A binder for this site on a DUF3850 domain-containing protein has to satisfy two kinds of chemistry at once. Acidic side chains, which are costly to take out of water without a partner, lie alongside hydrophobic ones on a surface of loops and helices.

Target sequence: MFRLWGKIWKDNHLLKDTVICDDSEDTRTHKIFRGLESICYEMDLGNPIWLESTVRHFKKHGKARFYQDNFIEQIDFDYLEIQVIEEDDE

Starting binder, a 118-residue nanobody (VHH): EVQLVESGGGVVQPGRSLRLSCAASGFTISNYFMHWVRQAPGKGLEWIGNIRKSGRTKYNPSLKSLVTISRDDSTNTLYLQMNSLRAEDTAIYYCARDGFRIYDFGYWGKGTLVTVSS

The two are predicted to dock like this:
């Protein structure tokens, strides 16, 4: 089962988090984007833009962080982080 | 083809009100978060607010009492109402569609210039 963890951070404190589970037959990439959309919807946020630095960090660390520069809207937290915590091939 | 075209900018006197329009084509405006953003001369981008799929709005706290965002789904048009305009409201005003895919930076209009001057 694919599981994606979303976290809102401010001043090194975790303000809010959620886990999205996806057991559908679909690609990893589709599941990541659909999961991020669900996290953003729950957090009352628009969808963040993936910058080149965001993609590079995700490929290297398995985590993507979305700061003010990733959002069109003004945010009142430091960043949204997503992390894949379970993969389908298990 | 996705397009966003802002209009309604121009020279206005201080204290007046102005309504900007953003005509959208190639997509249904109510399926996206839509934003208004401005850039004053020599400054960075300043987010004004958005309207969500549900029609609920959210505003930059510093501008909340001065602006109203609305949407007409039948004409696929986004609006920005600005009241009590001041010289510091002189800026290029952009509408933008929220984006989500990798390398999808959203769609932005070319902007409309508002100059507040006596």
């Amino acid at each position: 089962m694919f599981r994606l963890w979303g976290k809102i951070w401010k001043d090194n404190h975790l303000l809010k988090d959620t886990v999205i589970c996806d057991d559908s037959e679909d690609t990893r990439t589709h599941k990541i984007f659909r999961g991020l959309e669900s996290i953003c919807y729950e957090m009352d946020l628009g969808n963040p833009i993936w910058l080149e630095s965001t993609v590079r960090h995700f490929k290297k660390h398995g985590k993507a962080r979305f700061y003010q520069d990733n959002f069109i809207e003004q945010i009142d937290f430091d960043y949204l982080e997503i992390q894949v915590i379970e993969e389908d091939d298990e | 083809e996705v397009q966003l075209v802002e209009s309604g900018g121009g020279v206005v006197q201080p204290g007046r009100s102005l309504r900007l329009s953003c005509a959208a084509s190639g997509f249904t405006i109510s399926n996206y978060f839509m934003h208004w953003v401005r850039q004053a001369p020599g400054k960075g981008l300043e987010w004004i607010g958005n309207i969500r799929k549900s029609g609920r709005t959210k505003y930059n706290p510093s501008l909340k009492s001065l602006v109203t965002i609305s949407r007409d789904d039948s004409t696929n048009t986004l609006y920005l109402q600005m009241n009590s305009l001041r010289a510091e409201d002189t800026a290029i005003y952009y509408c933008a569609r929220d984006g989500f895919r990798i390398y999808d930076f959203g769609y932005w209009g070319k902007g409309t210039l508002v100059t507040v001057s006596s």

All structures here are computer models, and the effects on binding are predicted from them rather than measured. Residues are numbered sequentially along each chain, not by an antibody scheme, and belong to the binder unless marked as the target's. Each variant is made from the baseline, the best design up to that point.

## Variant 1: R101Y

Arg101 in CDR3 only grazes target Trp50. With tyrosine in its place, the variant and the baseline are predicted to bind about equally. Tyr101 merely brushes target Phe33, so one marginal contact seems to replace another. The starting design remains the baseline.

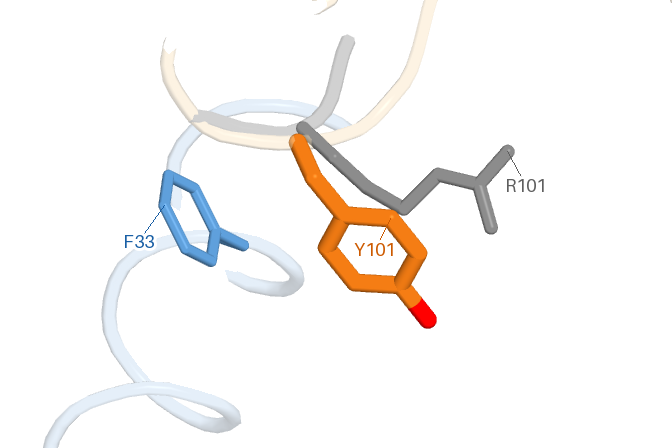
R101Y near target Phe33, with the old side chain in gray, the new one in orange and the target in blue. Throughout, dashed lines are the polar contacts of just the one model drawn; the discussion ignores those that don't recur across predictions.

## Variant 2: F33I and R101Y

R101Y now comes with isoleucine in place of Phe33, a CDR1 residue resting on target Leu45 and Gly46. Carrying both, the binder forms a stronger predicted interaction, and this becomes the baseline.

Ile33 sits only lightly on that loop, while Tyr101 makes a backbone-to-backbone hydrogen bond with target Trp50. Lys58 gains a hydrogen bond to the backbone of target Asp44, and Phe105 leaves target Leu51. Since R101Y alone is neutral, the smaller residue at 33 probably lets the binder settle differently, perhaps with help from the tyrosine.

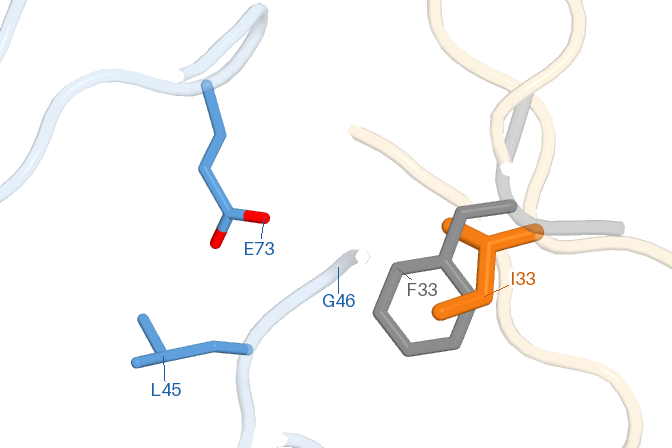
F33I with target Leu45, Gly46 and Glu73.

## Variant 3: I102E

Ile102 in CDR3 lies against target Phe33 and Trp50. With glutamate there, the variant behaves as a weaker binder in the model and is set aside. Glu102 keeps only the contact with target Phe33, and Tyr101 and Tyr103 lose their backbone bonds to target Trp50. A charge probably suits this aromatic patch poorly and unsettles the neighboring backbone.

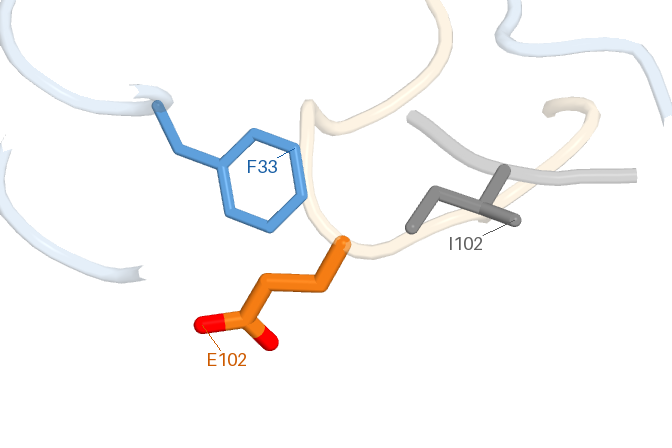
I102E beside target Phe33, with the old binder laid onto the new pose.

## Variant 4: D104N

Asp104 in CDR3, which just reaches target Ile49, becomes its neutral counterpart, asparagine. Predicted affinity increases, and the mutation is kept. Asn104 is equally peripheral, but Tyr101 now packs against target Ile49. Shedding a negative charge near an acidic target may help the loop settle.

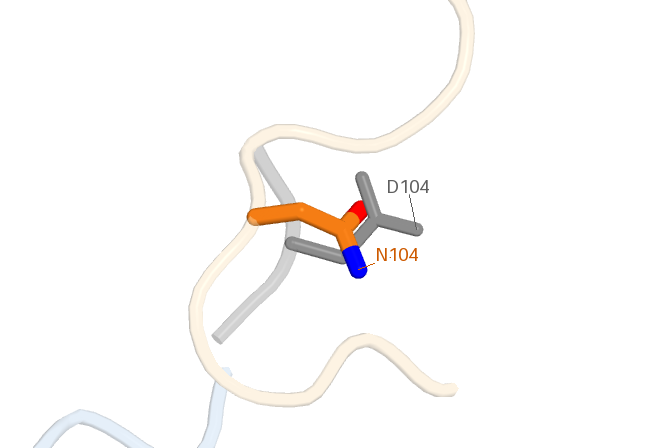
D104N, with no target residue close enough to draw.

## Variant 5: Y103V

Tyr103 in CDR3 pairs its backbone with target Trp50 and lies across target Leu51, Glu52 and Val55. Judged against the baseline, Y103V confers greatly diminished predicted binding and is dropped. Val103 holds no lasting contact, and Tyr101 also loses its backbone bond. The large ring likely anchors this stretch of CDR3 in a way valine cannot.

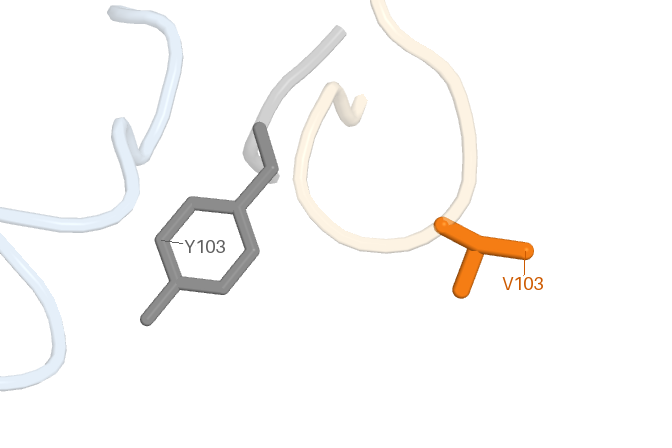
Y103V, with the old binder laid onto the new pose and no target residue near enough to draw.

## Variant 6: K58Y

Lys58 in CDR2 forms a salt bridge with target Glu73 and a hydrogen bond to the backbone of target Asp44. In predicted binding, the K58Y variant is severely impaired, so lysine stays. Tyr58 packs against target Asp44 and hydrogen-bonds to it, but the lysine's salt bridge is gone, as is the one from Arg56 to target Asp44. Neutral contacts apparently cannot replace charge pairing here.

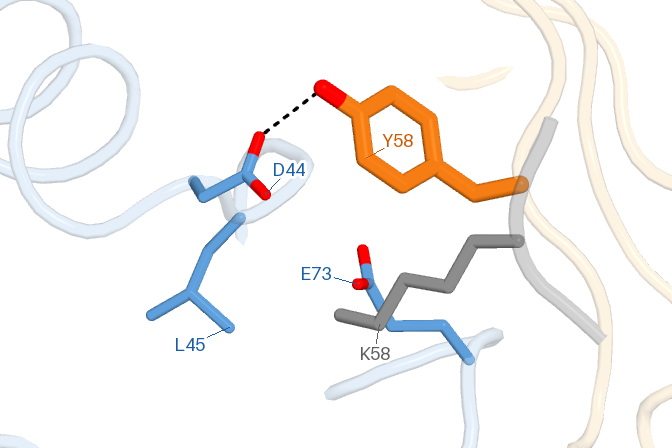
K58Y with target Asp44, Leu45 and Glu73.

## Variant 7: F105S

Phe105 in CDR3, which has no stable target contact in the current baseline, becomes serine. The variant is predicted to bind tighter and takes over as the baseline. Ser105 only skims target Ile49, so the contacts do not explain the gain. Removing a bulky hydrophobic group that has lost its partner may help.

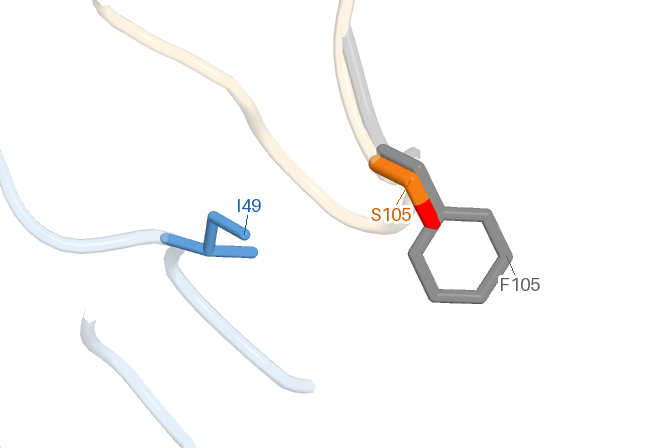
F105S near target Ile49.

## Variant 8: R56K and D98H

Arg56 in CDR2 forms a salt bridge with target Asp44, while Asp98 in CDR3 rests on target Gly46 and hydrogen-bonds to target Asn47. Carrying R56K and D98H, the binder forms a far weaker predicted interaction, and neither is kept.

Lys56 finds no steady partner. His98 retains the bond to the backbone of target Asn47 but not to its side chain, and Tyr101 loses its hold on target Ile49 and Trp50. Either mutation could be responsible.

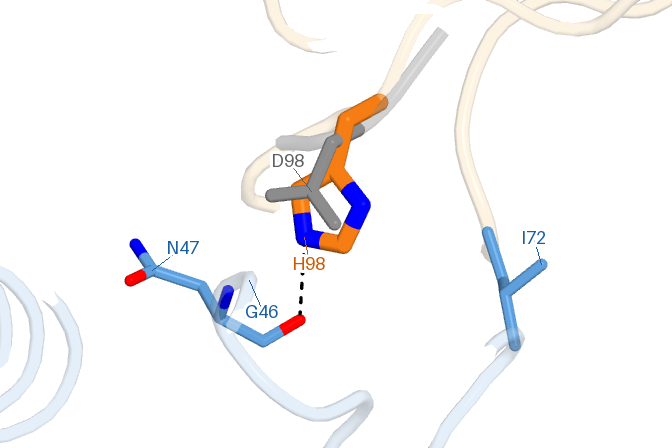
D98H with target Gly46, Asn47 and Ile72.

## Variant 9: H35L

His35 in CDR1 packs against target Ile72. Variant H35L behaves as a badly compromised binder in the model and is discarded. Leu35 still meets that isoleucine, but Asn60 loses its hydrogen bond to target Gln74, and Tyr101 leaves target Ile49. Histidine's flat, polar ring may help position the surrounding interface.

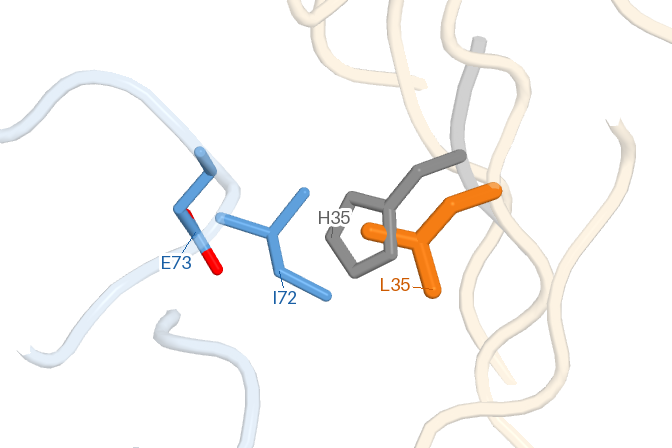
H35L with target Ile72 and Glu73.

## Variant 10: I33V and Y103K

Ile33, lightly touching target Leu45 and Gly46, becomes valine, and Tyr103, spread over target Leu51, Glu52 and Val55, becomes lysine. Predicted affinity decreases sharply, and the baseline stands. Val33 packs against target Gly46, whereas Lys103 keeps neither the tyrosine's packing nor its backbone bond. The Y103V result makes the missing ring a likely cause, though I33V may contribute.

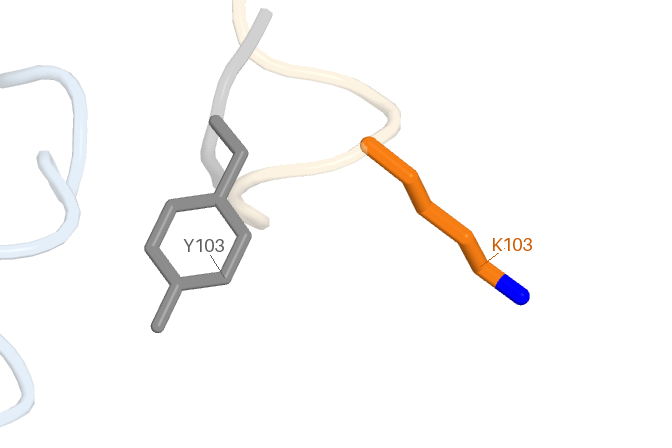
Y103K, with the old binder laid onto the new pose and no target residue within drawing range.

## Variant 11: R56G and G99N

Arg56 pairs with target Asp44, and Gly99 in CDR3 grazes target Asn47. Together, R56G and G99N confer much poorer predicted binding than the baseline and are rejected. Gly56 cannot form the salt bridge, Asn99 adds no real contact, and Phe100 comes off target Phe33. The lost charge, a changed CDR3 conformation or both could account for this.

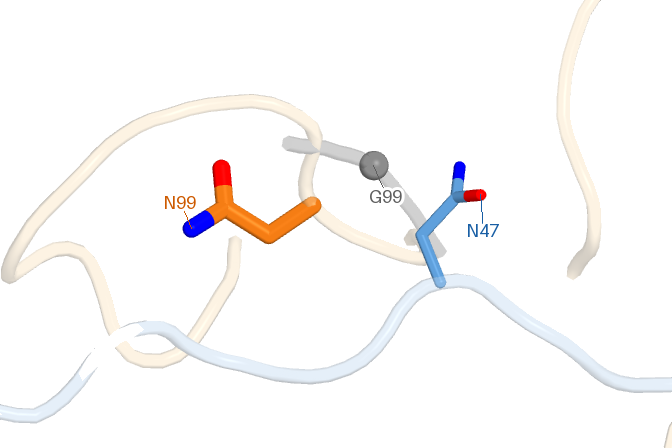
G99N near target Asn47.

## Variant 12: N50D

Asn50 in CDR2 makes only glancing contact with target Glu73. In predicted binding, the N50D variant is essentially unchanged, and it is not adopted. Asp50 puts a negative charge near that glutamate, but Arg52 gains a salt bridge to the same residue. The repulsion and attraction plausibly cancel.

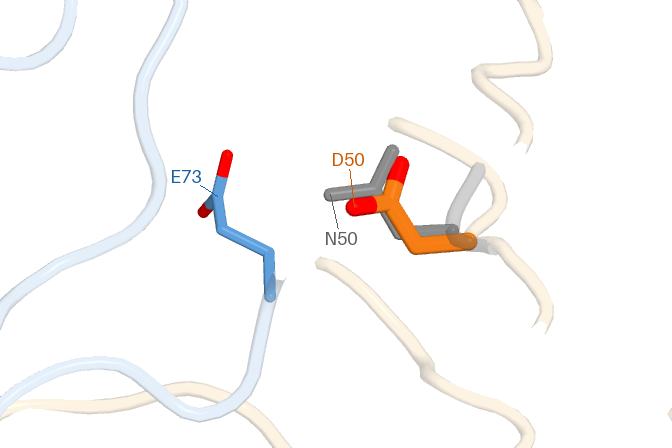
N50D near target Glu73.

## Variant 13: I33Y

Ile33, at the edge of contact with target Leu45 and Gly46, becomes tyrosine. The variant is predicted to bind far more weakly than the baseline, so isoleucine stays. Tyr33 packs against both target residues, yet Asp98 loses its hydrogen bond to the side chain of target Asn47. An aromatic ring here seems to crowd the neighboring polar contact.

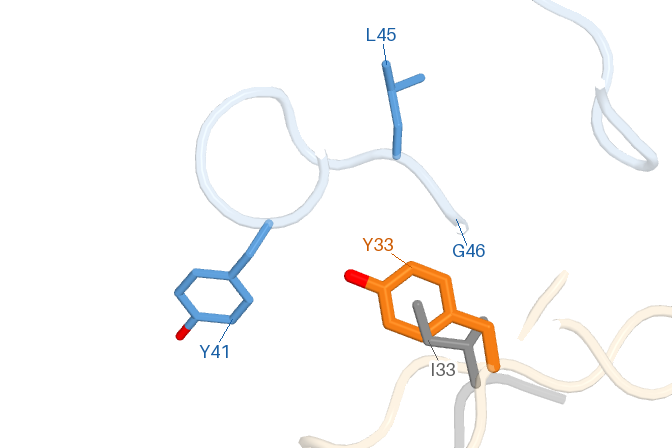
I33Y with target Tyr41, Leu45 and Gly46.

## Variant 14: D98S

Asp98 rests on target Gly46 and bonds to the backbone and side chain of target Asn47, while lying near the like charge of target Glu73. Carrying D98S, the binder forms a much weaker predicted interaction, and aspartate is retained. Ser98 loses these contacts and only brushes target Ile72. The aspartate's bonding and packing appear to outweigh any repulsion.

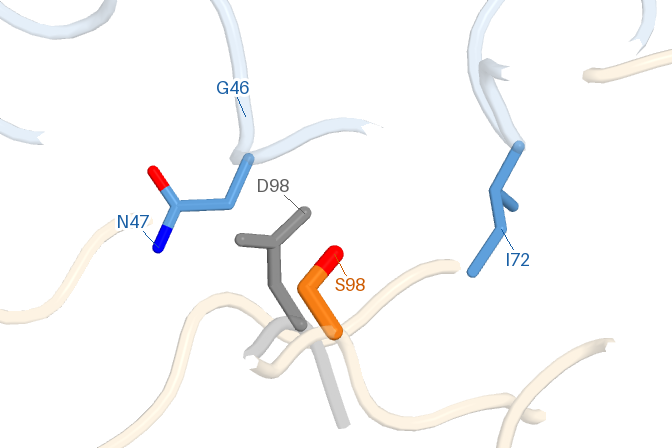
D98S with target Gly46, Asn47 and Ile72.

## Variant 15: I33F and Y101R

Two starting residues return, replacing Ile33, which skims target Leu45 and Gly46, and Tyr101, which engages target Ile49 and Trp50. The variant behaves as a far poorer binder in the model and is not kept.

Phe33 presses on the target loop again, and Asp98 loses the same bond as with I33Y. Arg101 only grazes target Phe33. This fits a penalty for a ring at binder position 33, although the two reversions cannot be separated.

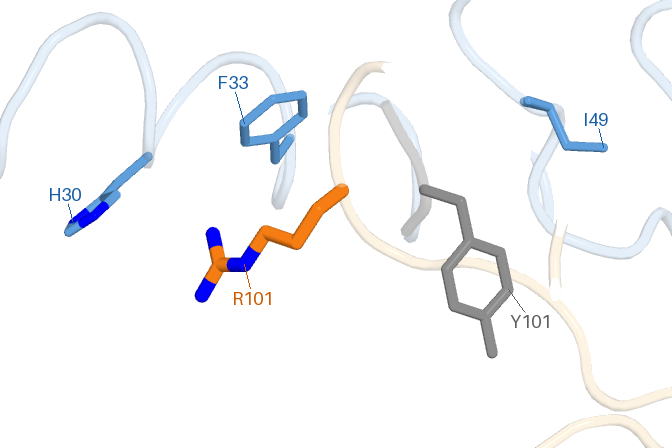
Y101R with target His30, Phe33 and Ile49.

## Variant 16: H35K

His35, lying against target Ile72, becomes lysine. Predicted affinity falls steeply, and the baseline is unchanged. The model cannot place this variant reliably, so its contacts offer no explanation. A flexible, charged side chain may fit poorly beside the target's isoleucine.

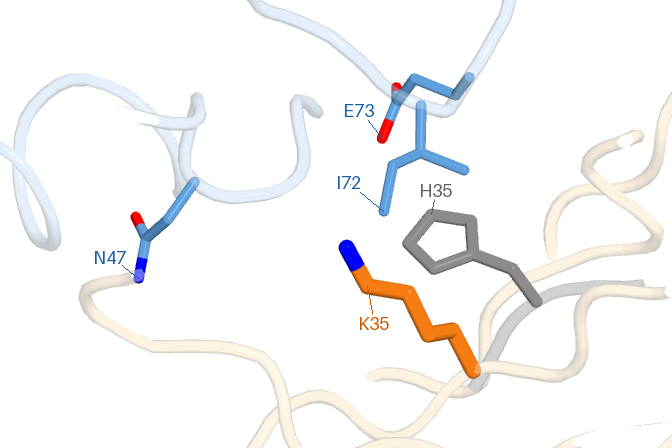
H35K with target Asn47, Ile72 and Glu73.

## What the target wants

The best design is variant 7, carrying F33I, R101Y, D104N and F105S. It is predicted to bind far better than the start, and its interface is modelled with confidence.

Final sequence: EVQLVESGGGVVQPGRSLRLSCAASGFTISNYIMHWVRQAPGKGLEWIGNIRKSGRTKYNPSLKSLVTISRDDSTNTLYLQMNSLRAEDTAIYYCARDGFYIYNSGYWGKGTLVTVSS

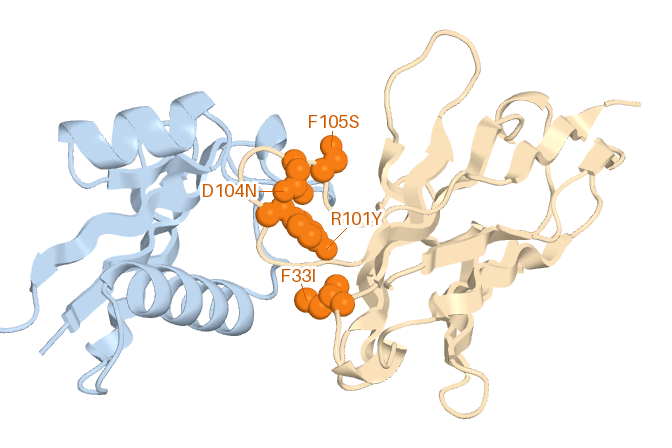
The final complex, with the target in pale blue, the binder in pale orange and side chains that differ from the start as orange spheres.

The predictions favor aromatic and hydrophobic side chains from Phe100 to Tyr103, covering target Phe33, Ile49, Trp50, Leu51 and Val55, with Tyr101 and Tyr103 bonded to the backbone of target Trp50. They also favor a positively charged CDR2: Arg52 and Arg56 meet target Asp44, Lys53 meets target Glu37, and Lys58 meets target Glu73. Asp98 supplies hydrogen bonds to target Asn47, while His35 and the framework residues Trp47, Asn60 and Trp108 hold the target loop from Ile72 to Gln74.

At the margins, the models prefer isoleucine at 33, neutral asparagine at 104 and small serine at 105. They argue against an aromatic ring at 33, an acid at 102, a neutral ring in place of Lys58, and giving up His35, Asp98 or Tyr103.